Mutations in a minibinder directed at DsbH

The target was the disulfide bond reductase DsbH from Chlamydia pneumoniae.

Target sequence: ARRRASGENLQQTRPIAAANLQWESYAEALEHSKQDHKPICLFFTGSDWCMWCIKMQDQILQSSEFKHFAGVHLHMVEVDFPQKNHQPEEQRQKNQELKAQYKVTGFPELVFIDAEGKQLARMGFEPGGGAAYVSKVKSALKLR

Starting binder sequence: QSKAVREFKKLMLDLVDKKTMKKAAAAVKKDPKFYKQIKKLAKKEGQNIEDLKAAKFFMRMGNYLMKLSEKELEKVLKENPDVIEKFKKIAQ

Folding the sequences together gives this model.
């Protein structure tokens, strides 16, 4: 059944409020990327200590522009490194493997990869808001 | 979070744009006591921050400070009031 909104029903591709990001596990993102050929975006973050990661999430990732772009073009994966909150050991180890694999040394970092795990681009936090950020991501991924 | 920590976090978030980050980074590097404290925190993370450009230096410094316990951060802030006051003037 289609989601119902207050007032007129809008097409799913044109929401009144941008749809929230859909976060996938790394394994799910690989599987889906193999099927639809959309890049995977690995968001390396420290959710309970990294102030700039929190700012990036609030001002860029949660912007309408980024939510729309990501919903159309990306599979989003959170690669979190908490210091205060619990994280299952299996998840901690997988996240450390990804950090080492892509040689990530500072947070926040977005690493864009293809379905085979090849790095396509990477970008850190930049001030200027979601629209400007999406423009830079499009350029880095050679999208129009 | 204590009031001091919340106010410091807000101040750091107010300073995040290219011009204010550059000025804040310069103020830190001109304060030998505070800069030494930041370098010590970076060393604990296995990092050398001396060659970082101003914006990256400022952002990493913020992350190092926010990793501290509330008690440890409050101590650093109390020990460095001149730097904090410079940050406030830059943010105006």
């Amino acid at each position: 059944a289609r989601r119902r909104a207050s007032g007129e029903n809008l097409q799913q591709t044109r929401p009144i409020a941008a749809a929230n990001l859909q976060w996938e596990s790394y394994a799910e993102a690989l599987e889906h990327s193999k099927q639809d050929h959309k890049p995977i975006c690995l968001f390396f973050t420290g959710s309970d200590w990294c102030m700039w990661c929190i700012k990036m999430q609030d001002q860029i990732l949660q912007s309408s522009e980024f939510k729309h772009f990501a919903g159309v073009h990306l599979h989003m994966v959170e690669v979190d490194f908490p210091q205060k909150n619990h994280q299952p050991e299996e998840q901690r180890q997988k996240n450390q493997e990804l950090k080492a694999q892509y040689k990530v040394t500072g947070f926040p970092e977005l690493v864009f990869i293809d379905a085979e795990g090849k790095q396509l681009a990477r970008m850190g936090f930049e001030p200027g808001g979601g629209a400007a950020y999406v423009s830079k991501v499009k350029s880095a991924l050679k999208l129009r | 979070q204590s009031k001091a920590v919340r106010e410091f976090k807000k101040l750091m978030l107010d300073l995040v744009d290219k011009k204010t980050m550059k000025k804040a980074a310069a103020a830190v590097k001109k304060d030998p006591k505070f800069y030494k404290q930041i370098k010590k925190l970076a060393k604990k993370e296995g990092q050398n921050i001396e060659d970082l450009k101003a914006a990256k230096f400022f952002m990493r410094m913020g992350n190092y400070l926010m990793k501290l316990s509330e008690k440890e951060l409050e101590k650093v802030l109390k020990e460095n009031p001149d730097v904090i006051e410079k940050f406030k003037k830059i943010a105006q």

All structures and binding outcomes described here were computed predictions, with no experimental measurement behind them.

The first variant introduced p.Lys67Leu in helix 4 and p.Val76Leu in helix 5 of the starting binder, the initial template. It was expected to bind about as tightly as that template. Neither sequence could be placed reliably on the target, so no contacts could be compared, and the mutations were not kept.

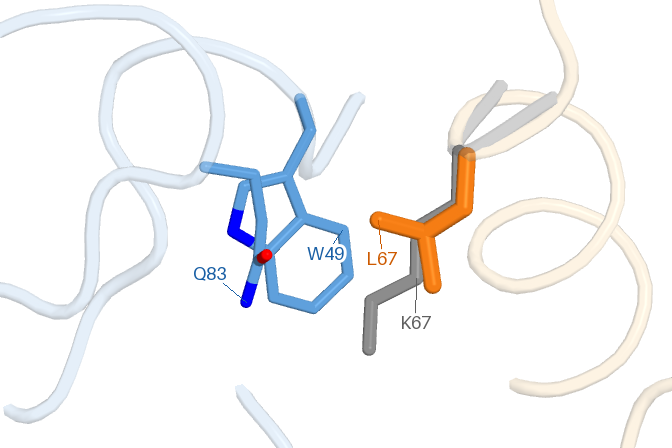
Binder mutation p.Lys67Leu near target Trp49 and Gln83, with the old side chain gray, the new one orange and target residues blue. These views use one predicted model apiece and draw its polar contacts as dashes; the discussion ignores those that don't recur across predictions.

After p.Val16Leu in a loop and p.Met59Ser in helix 4, the predicted interface was far more stable. A defined binding mode emerged, in which binder Leu16 lay against target Met51, Trp52 and Lys55 and formed a backbone hydrogen bond to that lysine. Binder Ser59 only grazed target Met51 and Trp52. The longer leucine may have filled this largely nonpolar patch while the smaller serine left room, although their effects were not separated. This variant became the template.

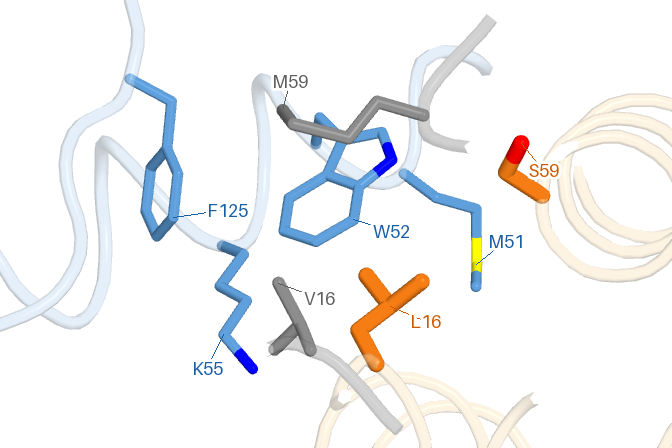
Mutations p.Val16Leu and p.Met59Ser with target Met51, Trp52, Lys55 and Phe125.

Together, p.Lys23Glu in helix 2 and p.Lys67Pro in helix 4 sharply lowered predicted binding. Binder Lys23 had made no lasting contact, whereas Lys67 had rested on target Trp49 and Gln83. The variant had no reliable placement, perhaps because proline removed that packing and distorted the helix, and it was discarded.

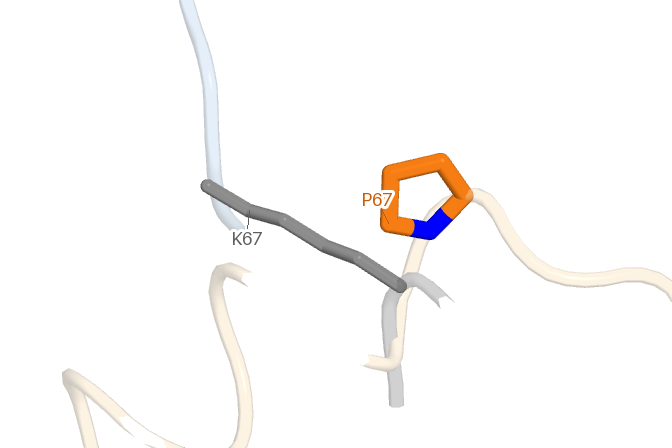
Mutation p.Lys67Pro, with the template superimposed on the variant.

Predicted binding after p.Lys9Gln in helix 1 was much weaker. Binder Lys9 had sat near target Lys84, so a neutral residue might have relieved repulsion, yet the defined binding mode disappeared. The contacts did not explain this, and lysine was retained.

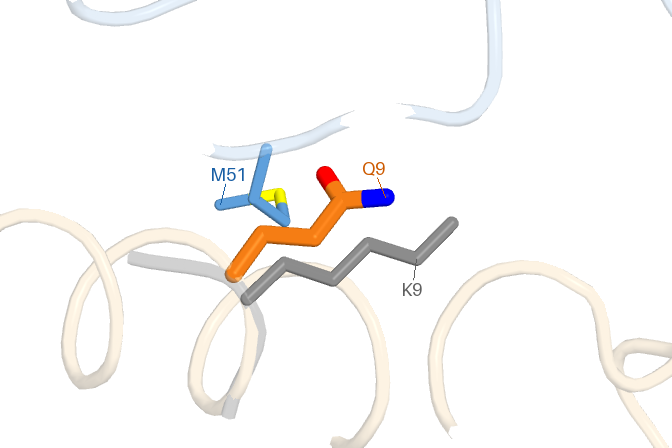
Overlay for p.Lys9Gln, with target Met51.

The combination of p.Leu13Ile in helix 1 and p.Asp51Glu in a loop was predicted to favor binding. Binder Leu13 had contacted only target Ile54, while Ile13 also reached target Met51 and Lys55. Binder position 51 made no persistent contact in either form. A better fit of the β-branched isoleucine against the target helix was thus the likelier, though unproven, explanation. Both mutations entered the template.

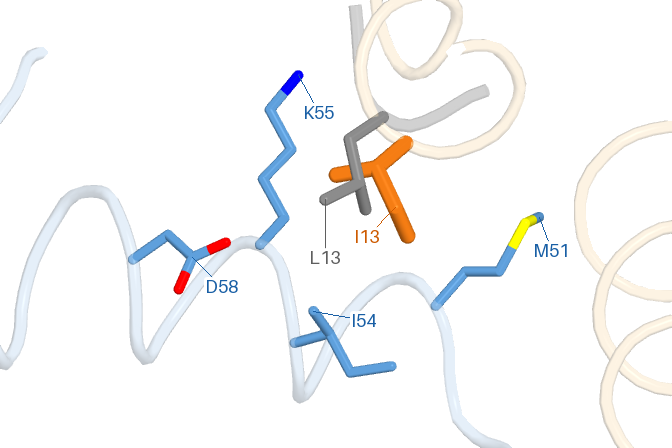
Mutation p.Leu13Ile with target Met51, Ile54, Lys55 and Asp58.

The p.Glu79Gln variant was expected to bind far more weakly than the template. Neither side chain at this helix 5 position steadily engaged the target, but binder Ile13 lost its packing against target Met51, as did binder Met66 against target Trp49. Removing the charge may have disturbed the binder's helices indirectly. Glutamate was kept.

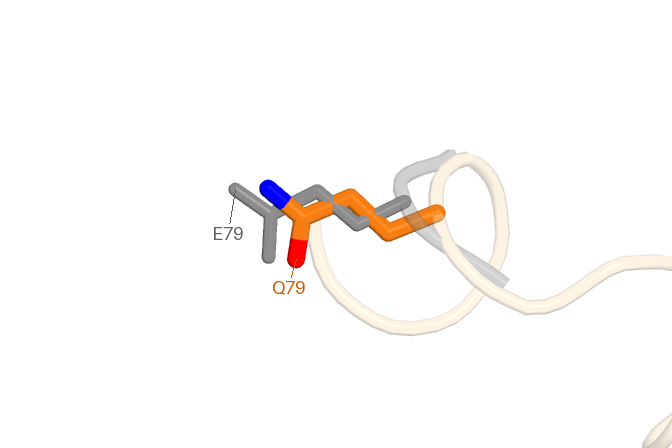
Mutation p.Glu79Gln, with the template superimposed on the variant.

With p.Ile13Met and p.Leu16Val, the modelled interface was much less stable. Binder Ile13 and Leu16 had jointly covered target Met51, Trp52, Ile54 and Lys55, and no dependable arrangement remained after their replacement. A flexible methionine and a shorter valine presumably matched that surface poorly despite being hydrophobic. The template was unchanged.

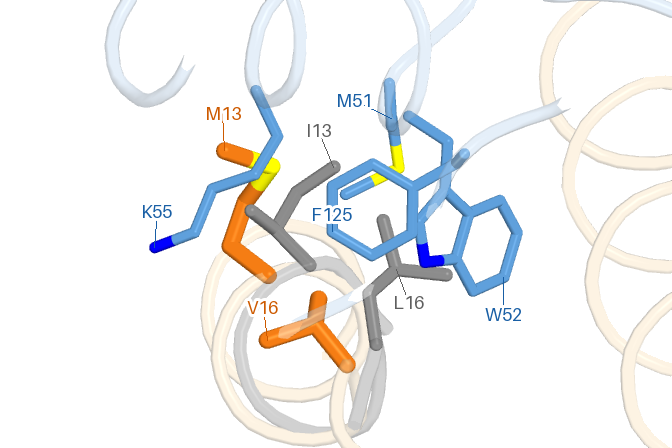
Overlay for p.Ile13Met and p.Leu16Val, with target Met51, Trp52, Lys55 and Phe125.

Next, p.Leu16Val and p.Ser59Met, which restored two starting residues, greatly lowered computed binding. The binder shifted, placing Val16 against target Trp52, Phe125 and Pro127. Binder Met59 contacted target Trp52 and Phe125, with a backbone hydrogen bond to the tryptophan. Binder Lys9 left target Lys84 for Met51, binder Met12 reached target Trp52, and binder Asp17 formed a salt bridge with target Lys55. These gains apparently did not offset the loss of the original loop contacts, of binder Ile13 against target Ile54, and of binder Met21 against target Trp52. The variant was dropped.

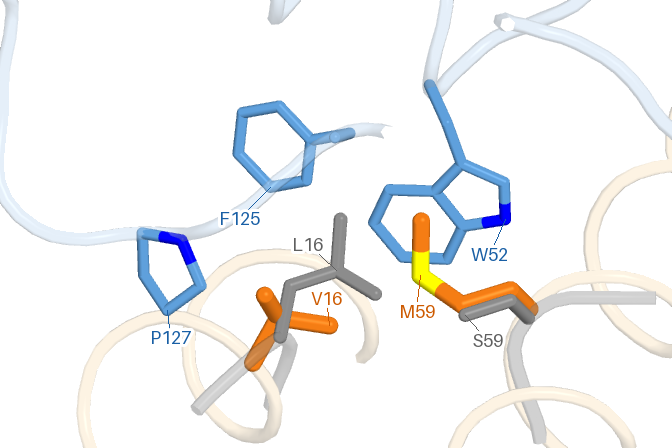
Overlay for p.Leu16Val and p.Ser59Met, with target Trp52, Phe125 and Pro127.

Modelled binding after the loop mutation p.Leu68Tyr was far weaker. Binder Leu68 had merely brushed target Lys84, yet the variant could not be positioned reliably. So slight a contact offered little explanation, although the bulky ring may have been hard to accommodate within the binder. Leucine stayed.

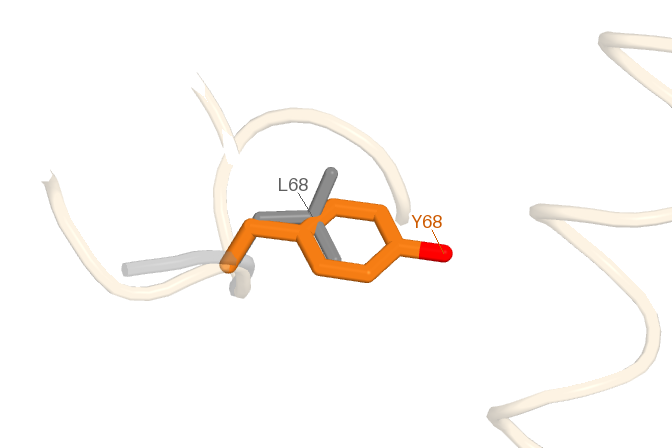
Mutation p.Leu68Tyr, with the template superimposed on the variant.

The pair p.Met21His in helix 2 and p.Asn63Val in helix 4 was predicted to disfavor binding strongly. Binder Met21 had lain against target Trp52, while binder Asn63 had contacted target Trp49 and hydrogen-bonded to the backbone of target Met51. Histidine is more polar than methionine and the valine side chain cannot hydrogen-bond, so either might explain why no clear binding mode survived. Neither was adopted.

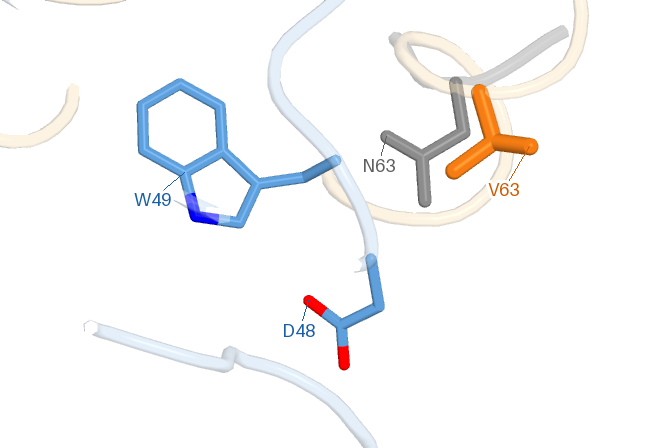
Overlay for p.Asn63Val, with target Asp48 and Trp49.

A variant carrying p.Asn63Gly alone was expected to bind much more weakly than the template. It lacked a dependable placement, suggesting that the asparagine's packing and hydrogen bond mattered in their own right, although glycine may also have loosened helix 4. Asparagine was retained.

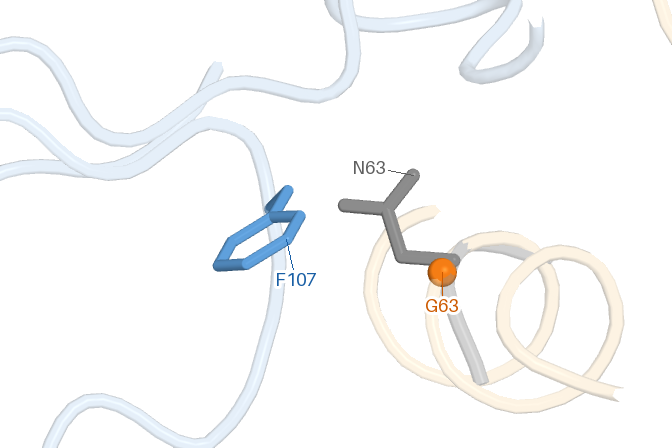
Overlay for p.Asn63Gly, with target Phe107.

After p.Ile13Leu and p.Leu16Val, the computed interface was far less stable. The contacts spanning target Met51 to Lys55 gave way to an uncertain placement. Because binder Leu13 had supported a defined complex in an earlier template, shortening binder residue 16 seemed the likelier cause. The template stood.

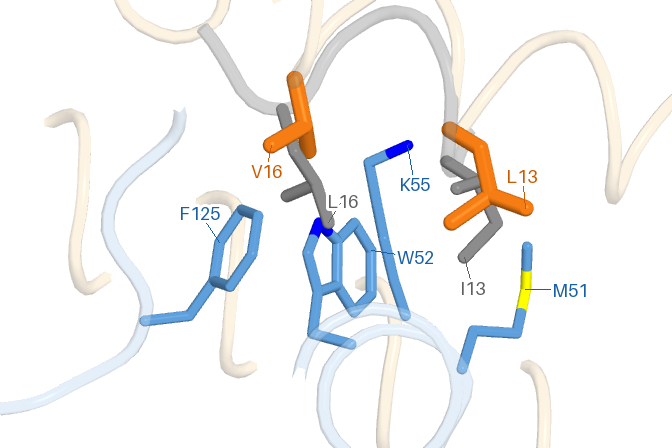
Overlay for p.Ile13Leu and p.Leu16Val, with target Met51, Trp52, Lys55 and Phe125.

Combining p.Met12Tyr in helix 1 with p.Phe58Leu in helix 4 steeply lowered predicted binding. Binder Met12 had pressed against target Met51, which binder Phe58 had touched only lightly. The variant had no well-defined orientation, possibly because a rigid tyrosine and a smaller leucine reshaped the surface receiving that target methionine. Both were rejected.

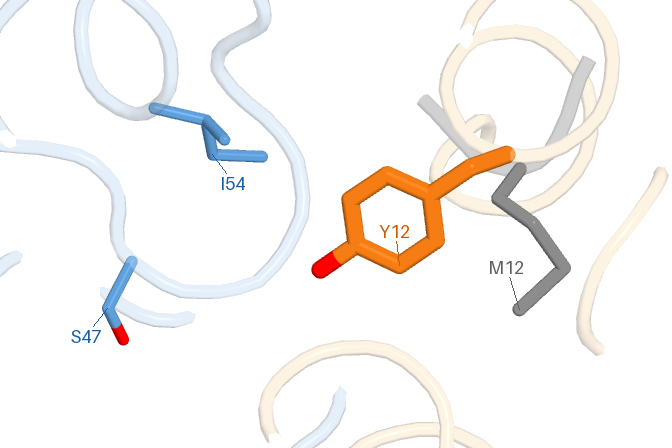
Overlay for p.Met12Tyr, with target Ser47 and Ile54.

Predicted binding after p.Gln37Met in helix 3 was stronger. Neither residue made sustained contact with the target, so direct interactions did not account for the gain; methionine may have improved the binder's internal packing. This variant became the template.

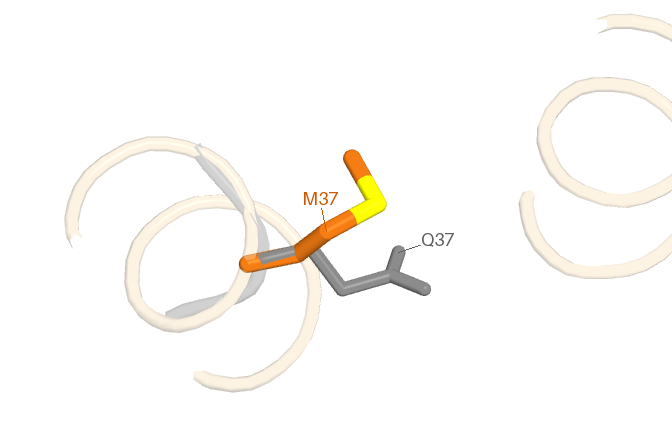
Close-up of binder mutation p.Gln37Met.

The mutations p.Ile13Leu and p.Leu68Met were computed to disfavor binding heavily. Binder Leu13 kept contact with target Met51 and Ile54 but not Lys55, while binder Met68, like the leucine before it, only skimmed target Lys84. Binder Ser59 gained a hydrogen bond to target Trp52. Reduced coverage of the target helix may have contributed, but these modest changes did not fully explain so large a decline. Neither mutation was kept.

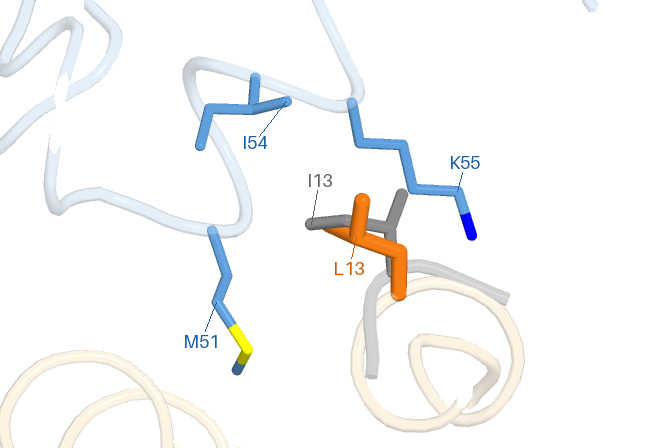
Mutation p.Ile13Leu with target Met51, Ile54 and Lys55.

Applied to the template now carrying Met37, p.Leu16Val and p.Ser59Met gave a variant expected to bind far more weakly. The binder shifted again: its Val16 met target Trp52 and Pro127, and its Met59 lay against target Trp52 and Phe125, with a backbone hydrogen bond to the former. Binder Met12 moved from target Met51 to Trp52, binder Ile13 left target Ile54, and binder Lys9 moved away from target Lys84. A salt bridge from binder Asp17 to target Lys55 and a hydrogen bond from binder Gln47 to the backbone of target Thr105 apparently did not compensate. The template was retained.

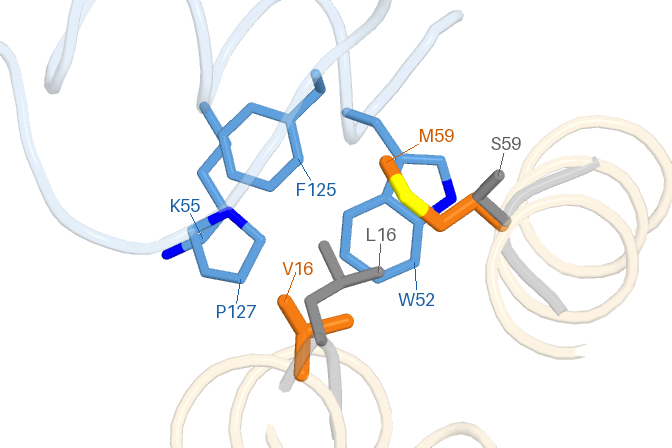
Overlay for p.Leu16Val and p.Ser59Met, with target Trp52, Lys55, Phe125 and Pro127.

The best design overall carried p.Leu13Ile, p.Val16Leu, p.Gln37Met, p.Asp51Glu and p.Met59Ser. It had a confidently modelled interface and was predicted to bind far better than the starting binder.

Final binder sequence: QSKAVREFKKLMIDLLDKKTMKKAAAAVKKDPKFYKMIKKLAKKEGQNIEELKAAKFFSRMGNYLMKLSEKELEKVLKENPDVIEKFKKIAQ

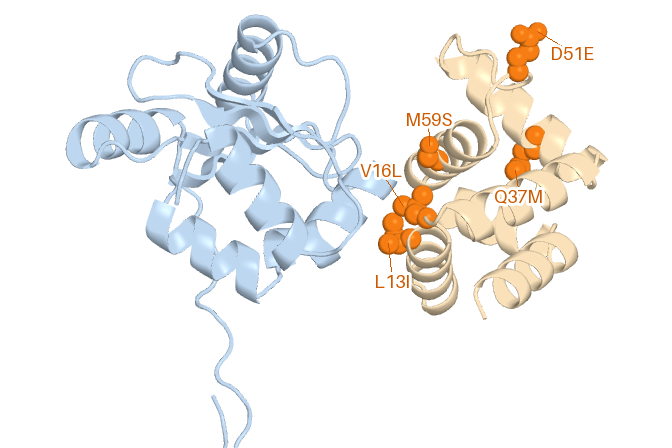
The final complex, with the target pale blue, the binder pale orange and side chains differing from the start as orange spheres.

The predictions favored closely fitted, mostly hydrophobic coverage of target Trp49, Met51, Trp52, Ile54 and Lys55. In the binder, this meant a β-branched isoleucine at position 13 and a leucine at 16, with Met12 and Phe58 against target Met51, and Met21 and a small Ser59 against target Trp52. Binder Asn63 supplied an amide for hydrogen bonding to the target backbone, while binder Met66 and Lys67 laid long side chains on target Trp49 and engaged target Lys84 and Gln83, respectively.

The predictions disfavored binder combinations containing valine at 16, leucine or methionine in place of Ile13, or methionine at 59, even when new polar contacts formed. Variants with glycine or proline in helix 4, tyrosine at 12 or 68, or glutamine replacing binder Lys9 or Glu79 also fared poorly, so having little contact with the target did not make a position safe to change.